The target was the protein component of ribonuclease P from Clostridia, part of the enzyme that trims the 5′ leader from precursor tRNA.

Target sequence: MMRFTATLKMNYEFARVYHKGKYAANRYVVVHYLKKKTPGNRLGVSCSRKVKGSVRRNRRKRLLRESYRLLEPGLEQGYDIVLIARDWREDPGCAAVADDIARTMRRIGLMKDRTPRARDDGEGNRDGKQNPAGDNPVL

Starting design, an 88-residue minibinder: NEEEGDEAFAKMVQGVAKFSINIMDEAIEALEKGEEPEDLDEEEIENMTQFLEGEDIYFDLDDEEEKELIEVYKKKLKKVKKLYKEFQ

Computed backbone of the complex, before any changes:
Amino acid sequence: MMRFTATLKMNYEFARVYHKGKYAANRYVVVHYLKKKTPGNRLGVSCSRKVKGSVRRNRRKRLLRESYRLLEPGLEQGYDIVLIARDWREDPGCAAVADDIARTMRRIGLMKDRTPRARDDGEGNRDGKQNPAGDNPVL
Amino acid sequence: NEEEGDEAFAKMVQGVAKFSINIMDEAIEALEKGEEPEDLDEEEIENMTQFLEGEDIYFDLDDEEEKELIEVYKKKLKKVKKLYKEFQ
Repeated sequence: MMRFTATLKMNYEFARVYHKGKYAANRYVVVHYLKKKTPGNRLGVSCSRKVKGSVRRNRRKRLLRESYRLLEPGLEQGYDIVLIARDWREDPGCAAVADDIARTMRRIGLMKDRTPRARDDGEGNRDGKQNPAGDNPVL
Repeated sequence: NEEEGDEAFAKMVQGVAKFSINIMDEAIEALEKGEEPEDLDEEEIENMTQFLEGEDIYFDLDDEEEKELIEVYKKKLKKVKKLYKEFQ
């Protein structure tokens, strides 16, 4: 269980992320993400439909969760996230999958290591200093 | 439960696709009459397009029923995009 991330549990929660959110694909993973109004992240994991068999699918889901856990402290908060393992032939290992997720997260702006310029103090998780609330919430 | 969740997830995705096809059918009917569709706009067309970009992730393309479902979805989306552009 992650320290800063809850689990997406209901199918409608996954469906919302897929239909209302954005996505980015990389070599080993696809990342779907949806900004939400409440603090914290929620994580769901899945596999490409090309991956057959419950043993193979569950092994990939476990690898995704382990890789996400390594990155979790560095992620922006306030998102519902679905990670999808692509149909790699051989297990790339936790390090390779985590790197793939991190590169993707950085590309889409979900990594905290973005340093604001002097005119913006959104660095870190300061209370009361956030993006404007209620302006253009995700549909 | 991950194993049970995969099958339920697949059925949920198929249901969403079927629902979207019904929306597109109603929109096509309206657009062919020269009327603006009630349940479809540019944002919904974009969402449907994004959903289709994951077809091989969400659908089992070896399953004939799922394969047929996604082909219908593609055909309807292509038609809606054409008619909507002409309507504007």

The site on the target comprised a helix bearing Asn11, Phe14, Ala15, Tyr18, His19 and Lys20, together with strands bearing Tyr23, His32, Ser46, Val82 and Ile84. It also took in a basic stretch, with Arg49, Lys50 and Lys52 in a loop and Arg57, Lys61 and Arg65 on a helix.

Every structure and binding outcome described here was computed, not measured. Each candidate was made from the best design so far, called the parent, and compared with it. The first parent was the starting design, which could not be placed on the target with confidence.

## Candidate 1: position 66

On this prediction, p.Glu66Lys would make binding weaker. The mutation reversed a charge on binder helix 3. Extra positive charge may have suited this basic target poorly, but neither design had a reliable placement from which to read contacts. The mutation was dropped.

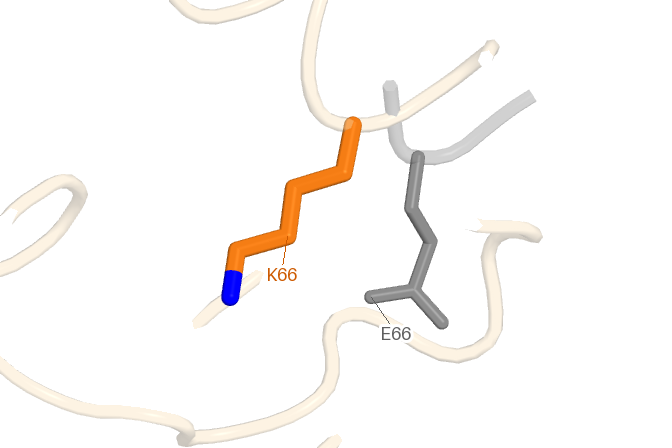
Close-up of p.Glu66Lys with the old binder laid onto the new pose, the old side chain gray and the new one orange; target residues, blue in close-ups, are too distant to be drawn here. Here and below, any dashes link polar atoms that lie close in one sampled model; the text counts only contacts that most of the models share.

## Candidate 2: positions 9 and 60

The pair p.Phe9Val + p.Asp60Ile was expected to weaken binding. It shrank an aromatic side chain on binder helix 1 and made an acidic loop residue hydrophobic. The complex remained uncertain, so no contact explained the decline, and both mutations were discarded.

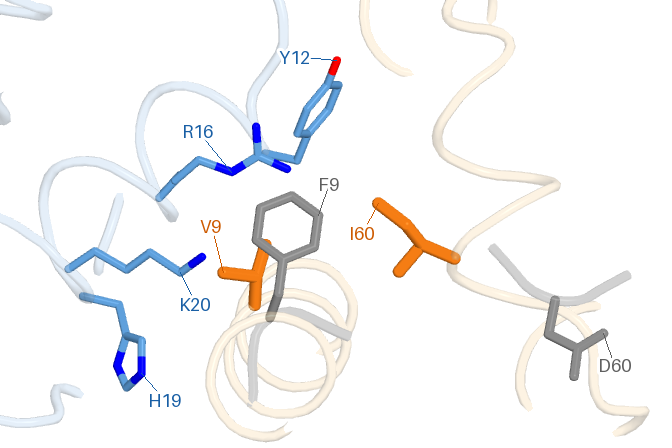
Close-up of p.Phe9Val + p.Asp60Ile, with the old binder laid onto the new pose and target Tyr12, Arg16, His19 and Lys20 drawn.

## Candidate 3: positions 51 and 56

The predicted affinity of the p.Phe51Gln + p.Asp56Glu variant probably sank below the parent's. On binder helix 2, a ring became a polar amide and an acidic side chain grew by one carbon. Without a dependable model of either complex, the cause stayed open. The parent was kept.

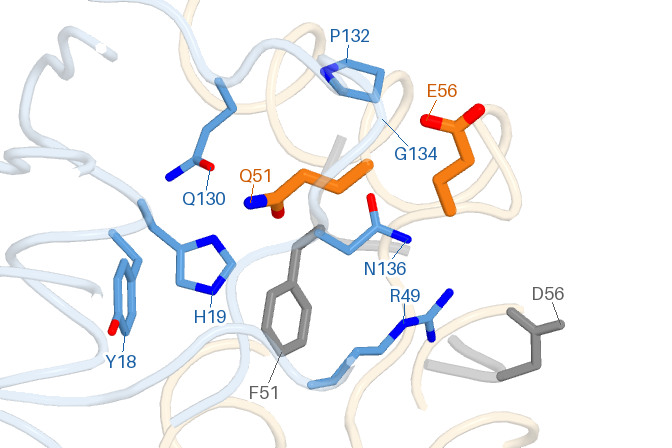
Close-up of p.Phe51Gln + p.Asp56Glu, with the old binder laid onto the new pose and target residues including Tyr18, His19, Arg49 and Pro132.

## Candidate 4: position 53

The likely effect of p.Glu53Phe, as modelled, was weaker binding. Exchanging a carboxylate on helix 2 for an aromatic ring still left the binder without a defined position, so contacts offered no explanation. The mutation was set aside.

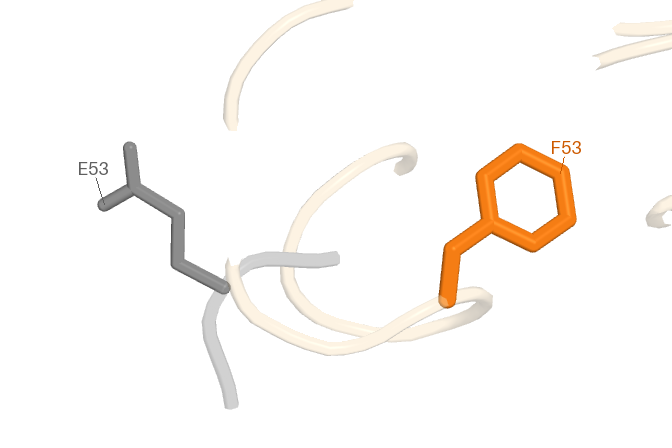
Close-up of p.Glu53Phe, with the old binder laid onto the new pose and no target residue near enough to draw.

## Candidate 5: positions 8 and 56

According to the prediction, the p.Ala8Gly + p.Asp56Arg variant bound the target about as well as the parent. Binder helix 1 lost a methyl group and helix 2 had a charge reversed, yet no trustworthy interface emerged. The starting design remained the parent.

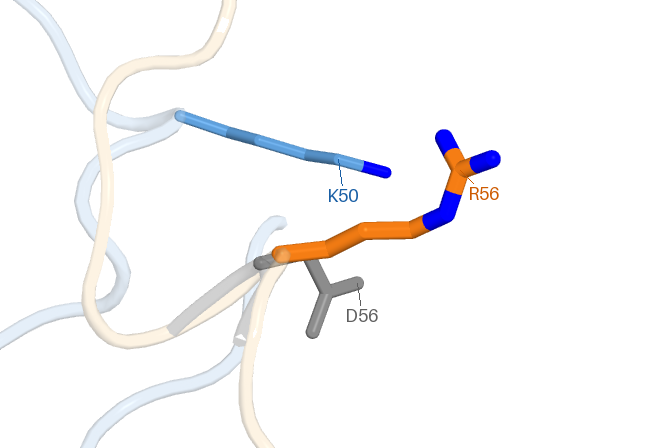
Close-up of p.Asp56Arg with target Lys50.

## Candidate 6: positions 4 and 20

On this prediction, p.Glu4Met + p.Ser20Gln would make binding much stronger. The binder now took up a well-defined position. Its Met4, in the loop before helix 1, lay against target Asn11 and Phe14, while its Gln20, on helix 1, only grazed target His19.

Methionine is flexible and nonpolar, and can cover an aromatic ring without the cost of burying a carboxylate. That made Met4 a plausible anchor, although neither mutation was tested alone and the credit could not be divided. Both were carried forward.

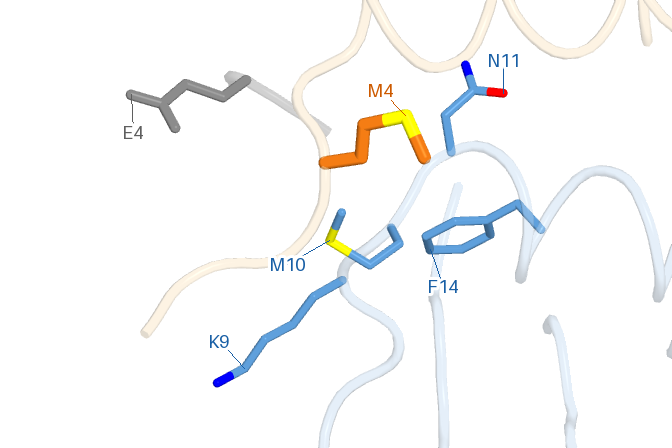
Close-up of p.Glu4Met, with the old binder laid onto the new pose and target Lys9, Met10, Asn11 and Phe14 drawn.

## Candidate 7: position 58

The mutation p.Tyr58Thr was expected to improve binding. On binder helix 2, Tyr58 had rested against target Tyr18, His32 and Ile84 and formed a hydrogen bond to His32. The smaller threonine kept only the contact with Tyr18.

Elsewhere, binder Val16 reached target His19, binder Glu44 formed a salt bridge with target Lys20, and binder Glu53 met target Tyr23, while binder Glu3 left target Thr7. The bulky tyrosine may have propped the surfaces apart, so that giving up its contacts allowed a better fit overall. This candidate became the parent.

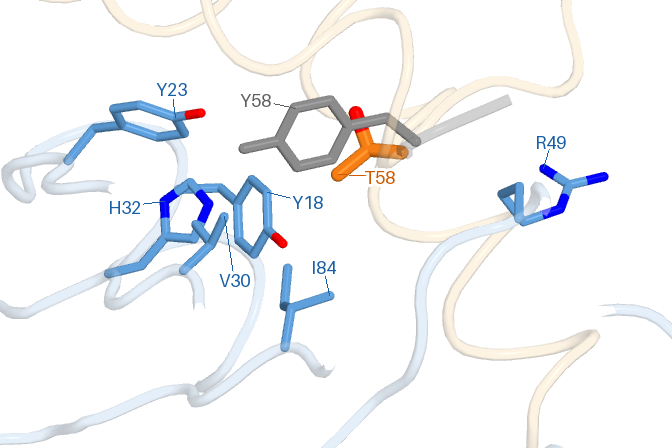
Close-up of p.Tyr58Thr with target Tyr18, Tyr23, Val30, His32, Arg49 and Ile84.

## Candidate 8: position 53

The computed affinity of the p.Glu53Asn variant probably fell far below the parent's. Binder Glu53 had lain against target Tyr23, which the shorter, neutral asparagine scarcely reached. A new contact between binder Asp60 and target Arg49 did not compensate. Glutamate's reach, its negative charge near a basic protein, or both seemed to matter, and it was retained.

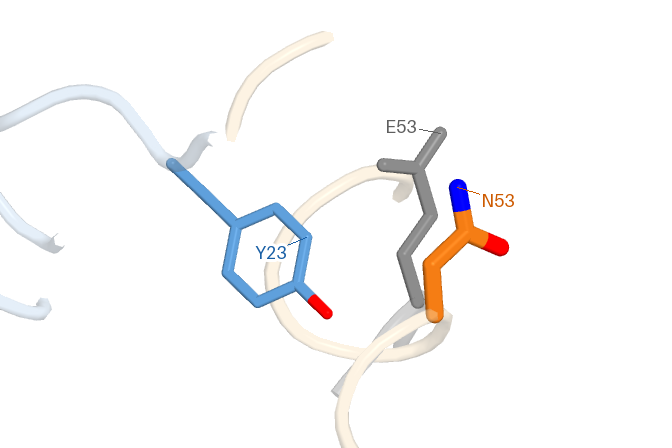
Close-up of p.Glu53Asn with target Tyr23.

## Candidate 9: positions 6 and 44

The likely effect of p.Asp6Asn + p.Glu44Leu was much weaker predicted binding. In the parent, Asp6 on helix 1 had formed salt bridges with target Arg57 and Lys61, and Glu44 on helix 2 had paired with target Lys20. With both charges removed, the binder could no longer be placed reliably. Asparagine resembles aspartate in shape but cannot form a salt bridge, so lost charge pairing was a reasonable inference for either mutation. Neither was kept.

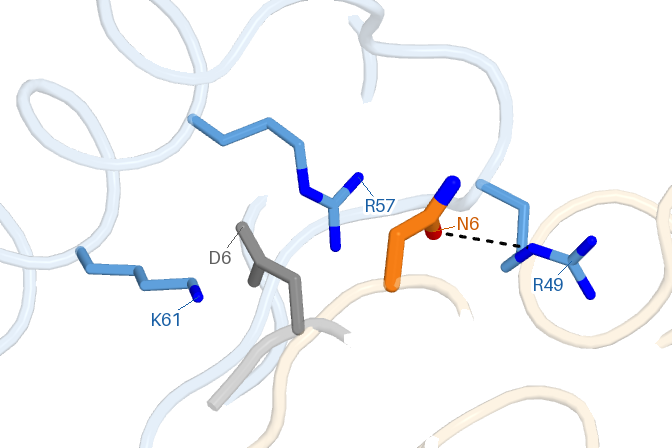
Close-up of p.Asp6Asn with target Arg49, Arg57 and Lys61.

## Candidate 10: positions 6 and 50

According to the prediction, the p.Asp6Glu + p.Gln50Arg variant bound the target far worse than the parent. Binder Asp6 had bridged target Arg57 and Lys61, and binder Gln50 had hydrogen-bonded to the backbone of target Tyr23. The variant had no settled orientation. Glutamate preserved the charge but may have been too long, or arginine may have brought unwelcome bulk and positive charge. The pair was rejected.

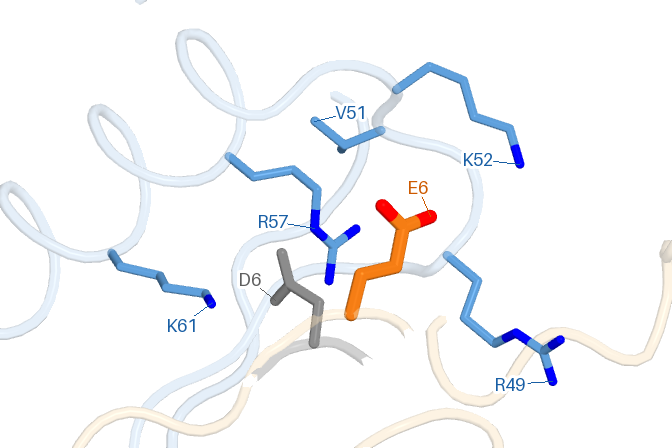
Close-up of p.Asp6Glu with target Arg49, Val51, Lys52, Arg57 and Lys61.

## Candidate 11: positions 4 and 13

On this prediction, p.Met4Trp + p.Val13Met would make binding much weaker. Binder Met4 had covered target Asn11 and Phe14, and Val13 on binder helix 1 had touched target Tyr18. Both replacements were hydrophobic but larger, and the complex became uncertain. Crowding at one or both positions was a possible cause. The parent stood.

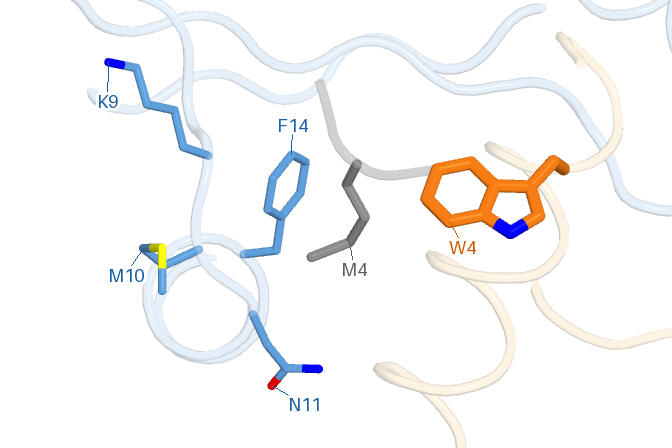
Close-up of p.Met4Trp, with the variant laid onto the parent's pose and target Lys9, Met10, Asn11 and Phe14 drawn.

## Candidate 12: positions 12 and 53

The pair p.Met12Glu + p.Glu53Phe was expected to weaken binding greatly. Met12 on binder helix 1 had nestled among target Asn11, Phe14, Ala15 and Tyr18, a largely nonpolar patch where a carboxylate would probably be costly to bury. The binder also lost Glu53 beside target Tyr23, a residue whose replacement had already fared poorly twice. Either change could have accounted for the loss of a defined interface, and both were dropped.

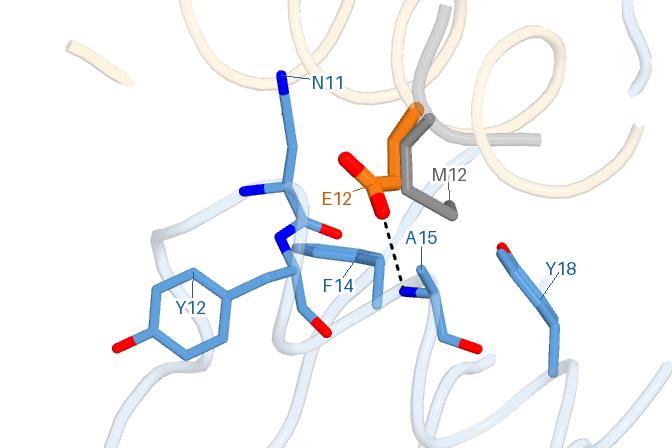
Close-up of p.Met12Glu with target Asn11, Tyr12, Phe14, Ala15 and Tyr18.

## Candidate 13: positions 16 and 44

The modelled affinity of the p.Val16Ile + p.Glu44Ala variant probably sank below the parent's. On binder helix 1, Ile16 kept valine's contacts with target Ala15 and Tyr18 but lost His19. Binder Ala44 gave up the salt bridge to target Lys20 and found no lasting partner, while binder Asp60 gained contact with target Arg49. Either loss might have explained the decline, though the binder evidently could still be placed without Glu44. The parent was unchanged.

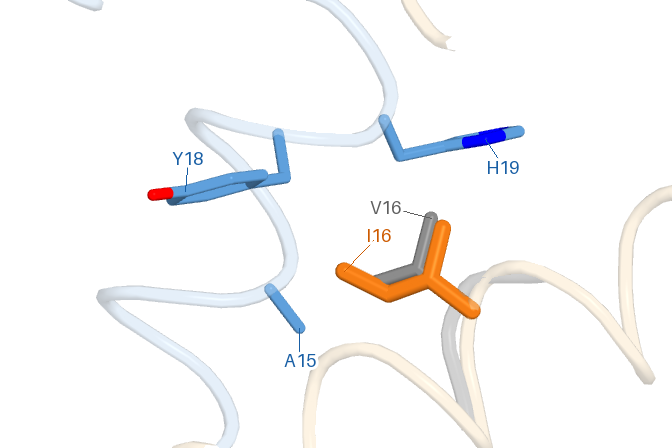
Close-up of p.Val16Ile with target Ala15, Tyr18 and His19.

## Candidate 14: positions 50 and 54

The likely effect of p.Gln50Asn + p.Gly54Leu, as computed, was stronger binding. Both positions on binder helix 2 faced target Tyr23. Binder Asn50 lay against that residue in place of glutamine's hydrogen bond to its backbone, and binder Leu54 pressed against it where glycine had hardly made contact.

Binder Glu53 switched from resting on target Tyr23 to hydrogen-bonding with it, and binder Asp60 gained contact with target Arg49. Leucine supplies nonpolar surface and favors a helix more than glycine does, so a snugger fit around the tyrosine or a steadier helix may have helped. The mutations were not separated, and both entered the new parent.

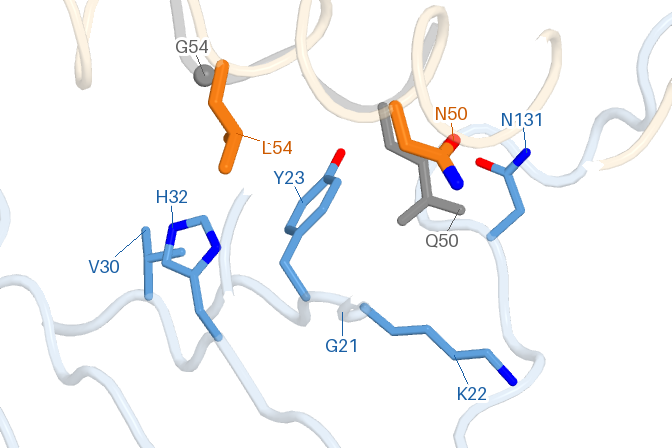
Close-up of p.Gln50Asn + p.Gly54Leu with target Gly21, Lys22, Tyr23, Val30, His32 and Asn131.

## Candidate 15: positions 1 and 13

According to the prediction, the p.Asn1Asp + p.Val13Ser variant bound the target far worse than the parent. At the binder's N-terminus, Asn1 had lacked a consistent partner, whereas Asp1 formed a salt bridge with target Lys9. However, the binder's small, polar Ser13 only brushed target Tyr18, against which valine had sat. A salt bridge at a presumably mobile chain end may have been poor compensation for lost hydrophobic packing. Both mutations were discarded.

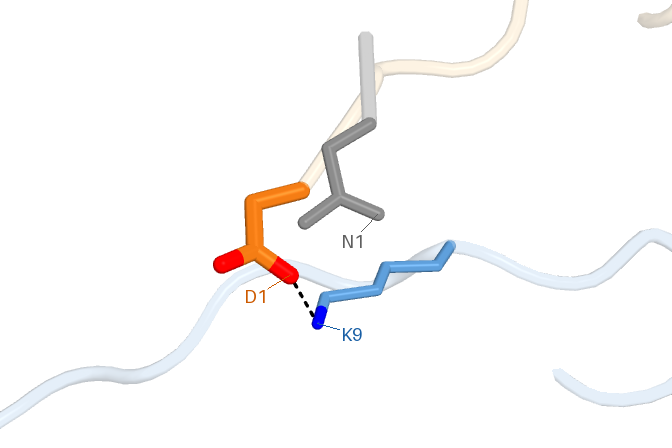
Close-up of p.Asn1Asp with target Lys9.

## Candidate 16: positions 16 and 19

On this prediction, p.Val16Phe + p.Phe19Ser would make binding much weaker. Binder Phe16 touched target Tyr18 and His19 but lost valine's contact with Ala15, and binder Ser19 no longer held target His19 as the ring had.

The losses spread along binder helix 1: Met12 and Val13 came away from target Tyr18, and Gln20 lost a hydrogen bond it had made to target His19 in the parent. Binder Glu2 did gain contact with target Lys9. The larger residue at 16 may have wedged the helix outward, while the smaller one at 19 may have removed support. The parent was kept.

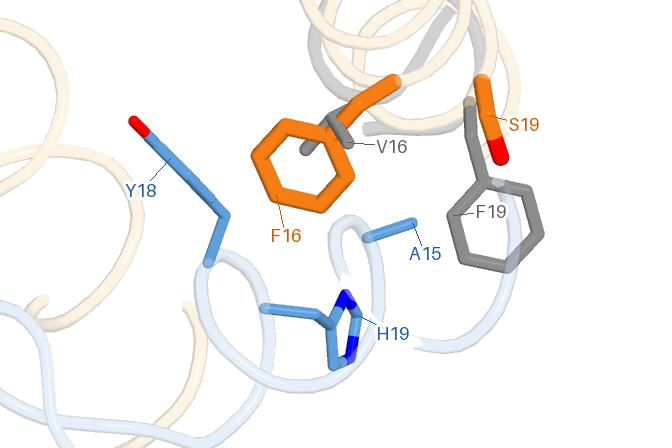
Close-up of p.Val16Phe + p.Phe19Ser with target Ala15, Tyr18 and His19.

## The final design

Candidate 14 was the best overall and was predicted to bind far better than the start, with a confidently modelled interface. It carried p.Glu4Met + p.Ser20Gln + p.Gln50Asn + p.Gly54Leu + p.Tyr58Thr.

Final sequence: NEEMGDEAFAKMVQGVAKFQINIMDEAIEALEKGEEPEDLDEEEIENMTNFLELEDITFDLDDEEEKELIEVYKKKLKKVKKLYKEFQ

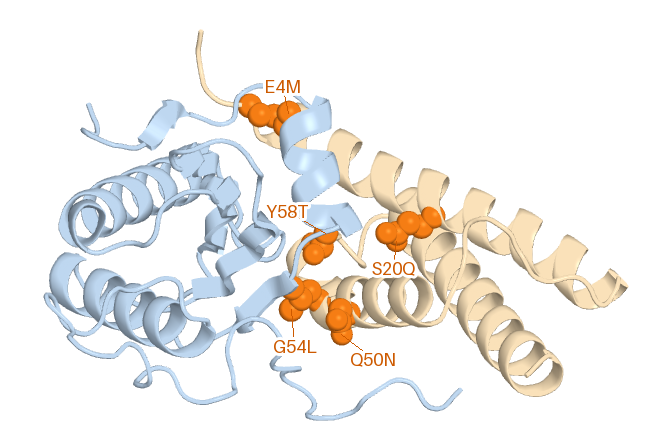
The whole final complex, with the target pale blue, the binder pale orange and side chains that differ from the start as orange spheres.

## What the predictions favored

The predictions favored a closely fitted hydrophobic face against the target helix bearing Phe14, Ala15, Tyr18 and His19. Binder Met4, Phe9, Met12, Val13, Val16, Phe19 and Phe51 supplied it, with Phe9 also reaching target Ser46, Val82 and Ile84, and Gln20 adding a hydrogen bond to target His19. Around target Tyr23, the preferred binder combination was a short amide at 50, glutamate at 53 and leucine at 54. At binder position 58, compact threonine was favored over tyrosine.

Acidic binder residues met the target's basic ones: Glu3 paired with Arg65, Asp6 with Arg57 and Lys61, Glu44 with Lys20, Asp56 with Lys50, Asp60 with Lys52, and Glu66 with Arg49.

Among single mutations in the binder, the predictions disfavored replacing Glu53 or reversing the charge of Glu66. With less certainty, because the mutations came in pairs, they also argued against greater bulk at 4, 13 or 16, polar side chains at 12, 13, 19 or 51, shrinking Phe9, altering Asp6, and removing the charge of Glu44.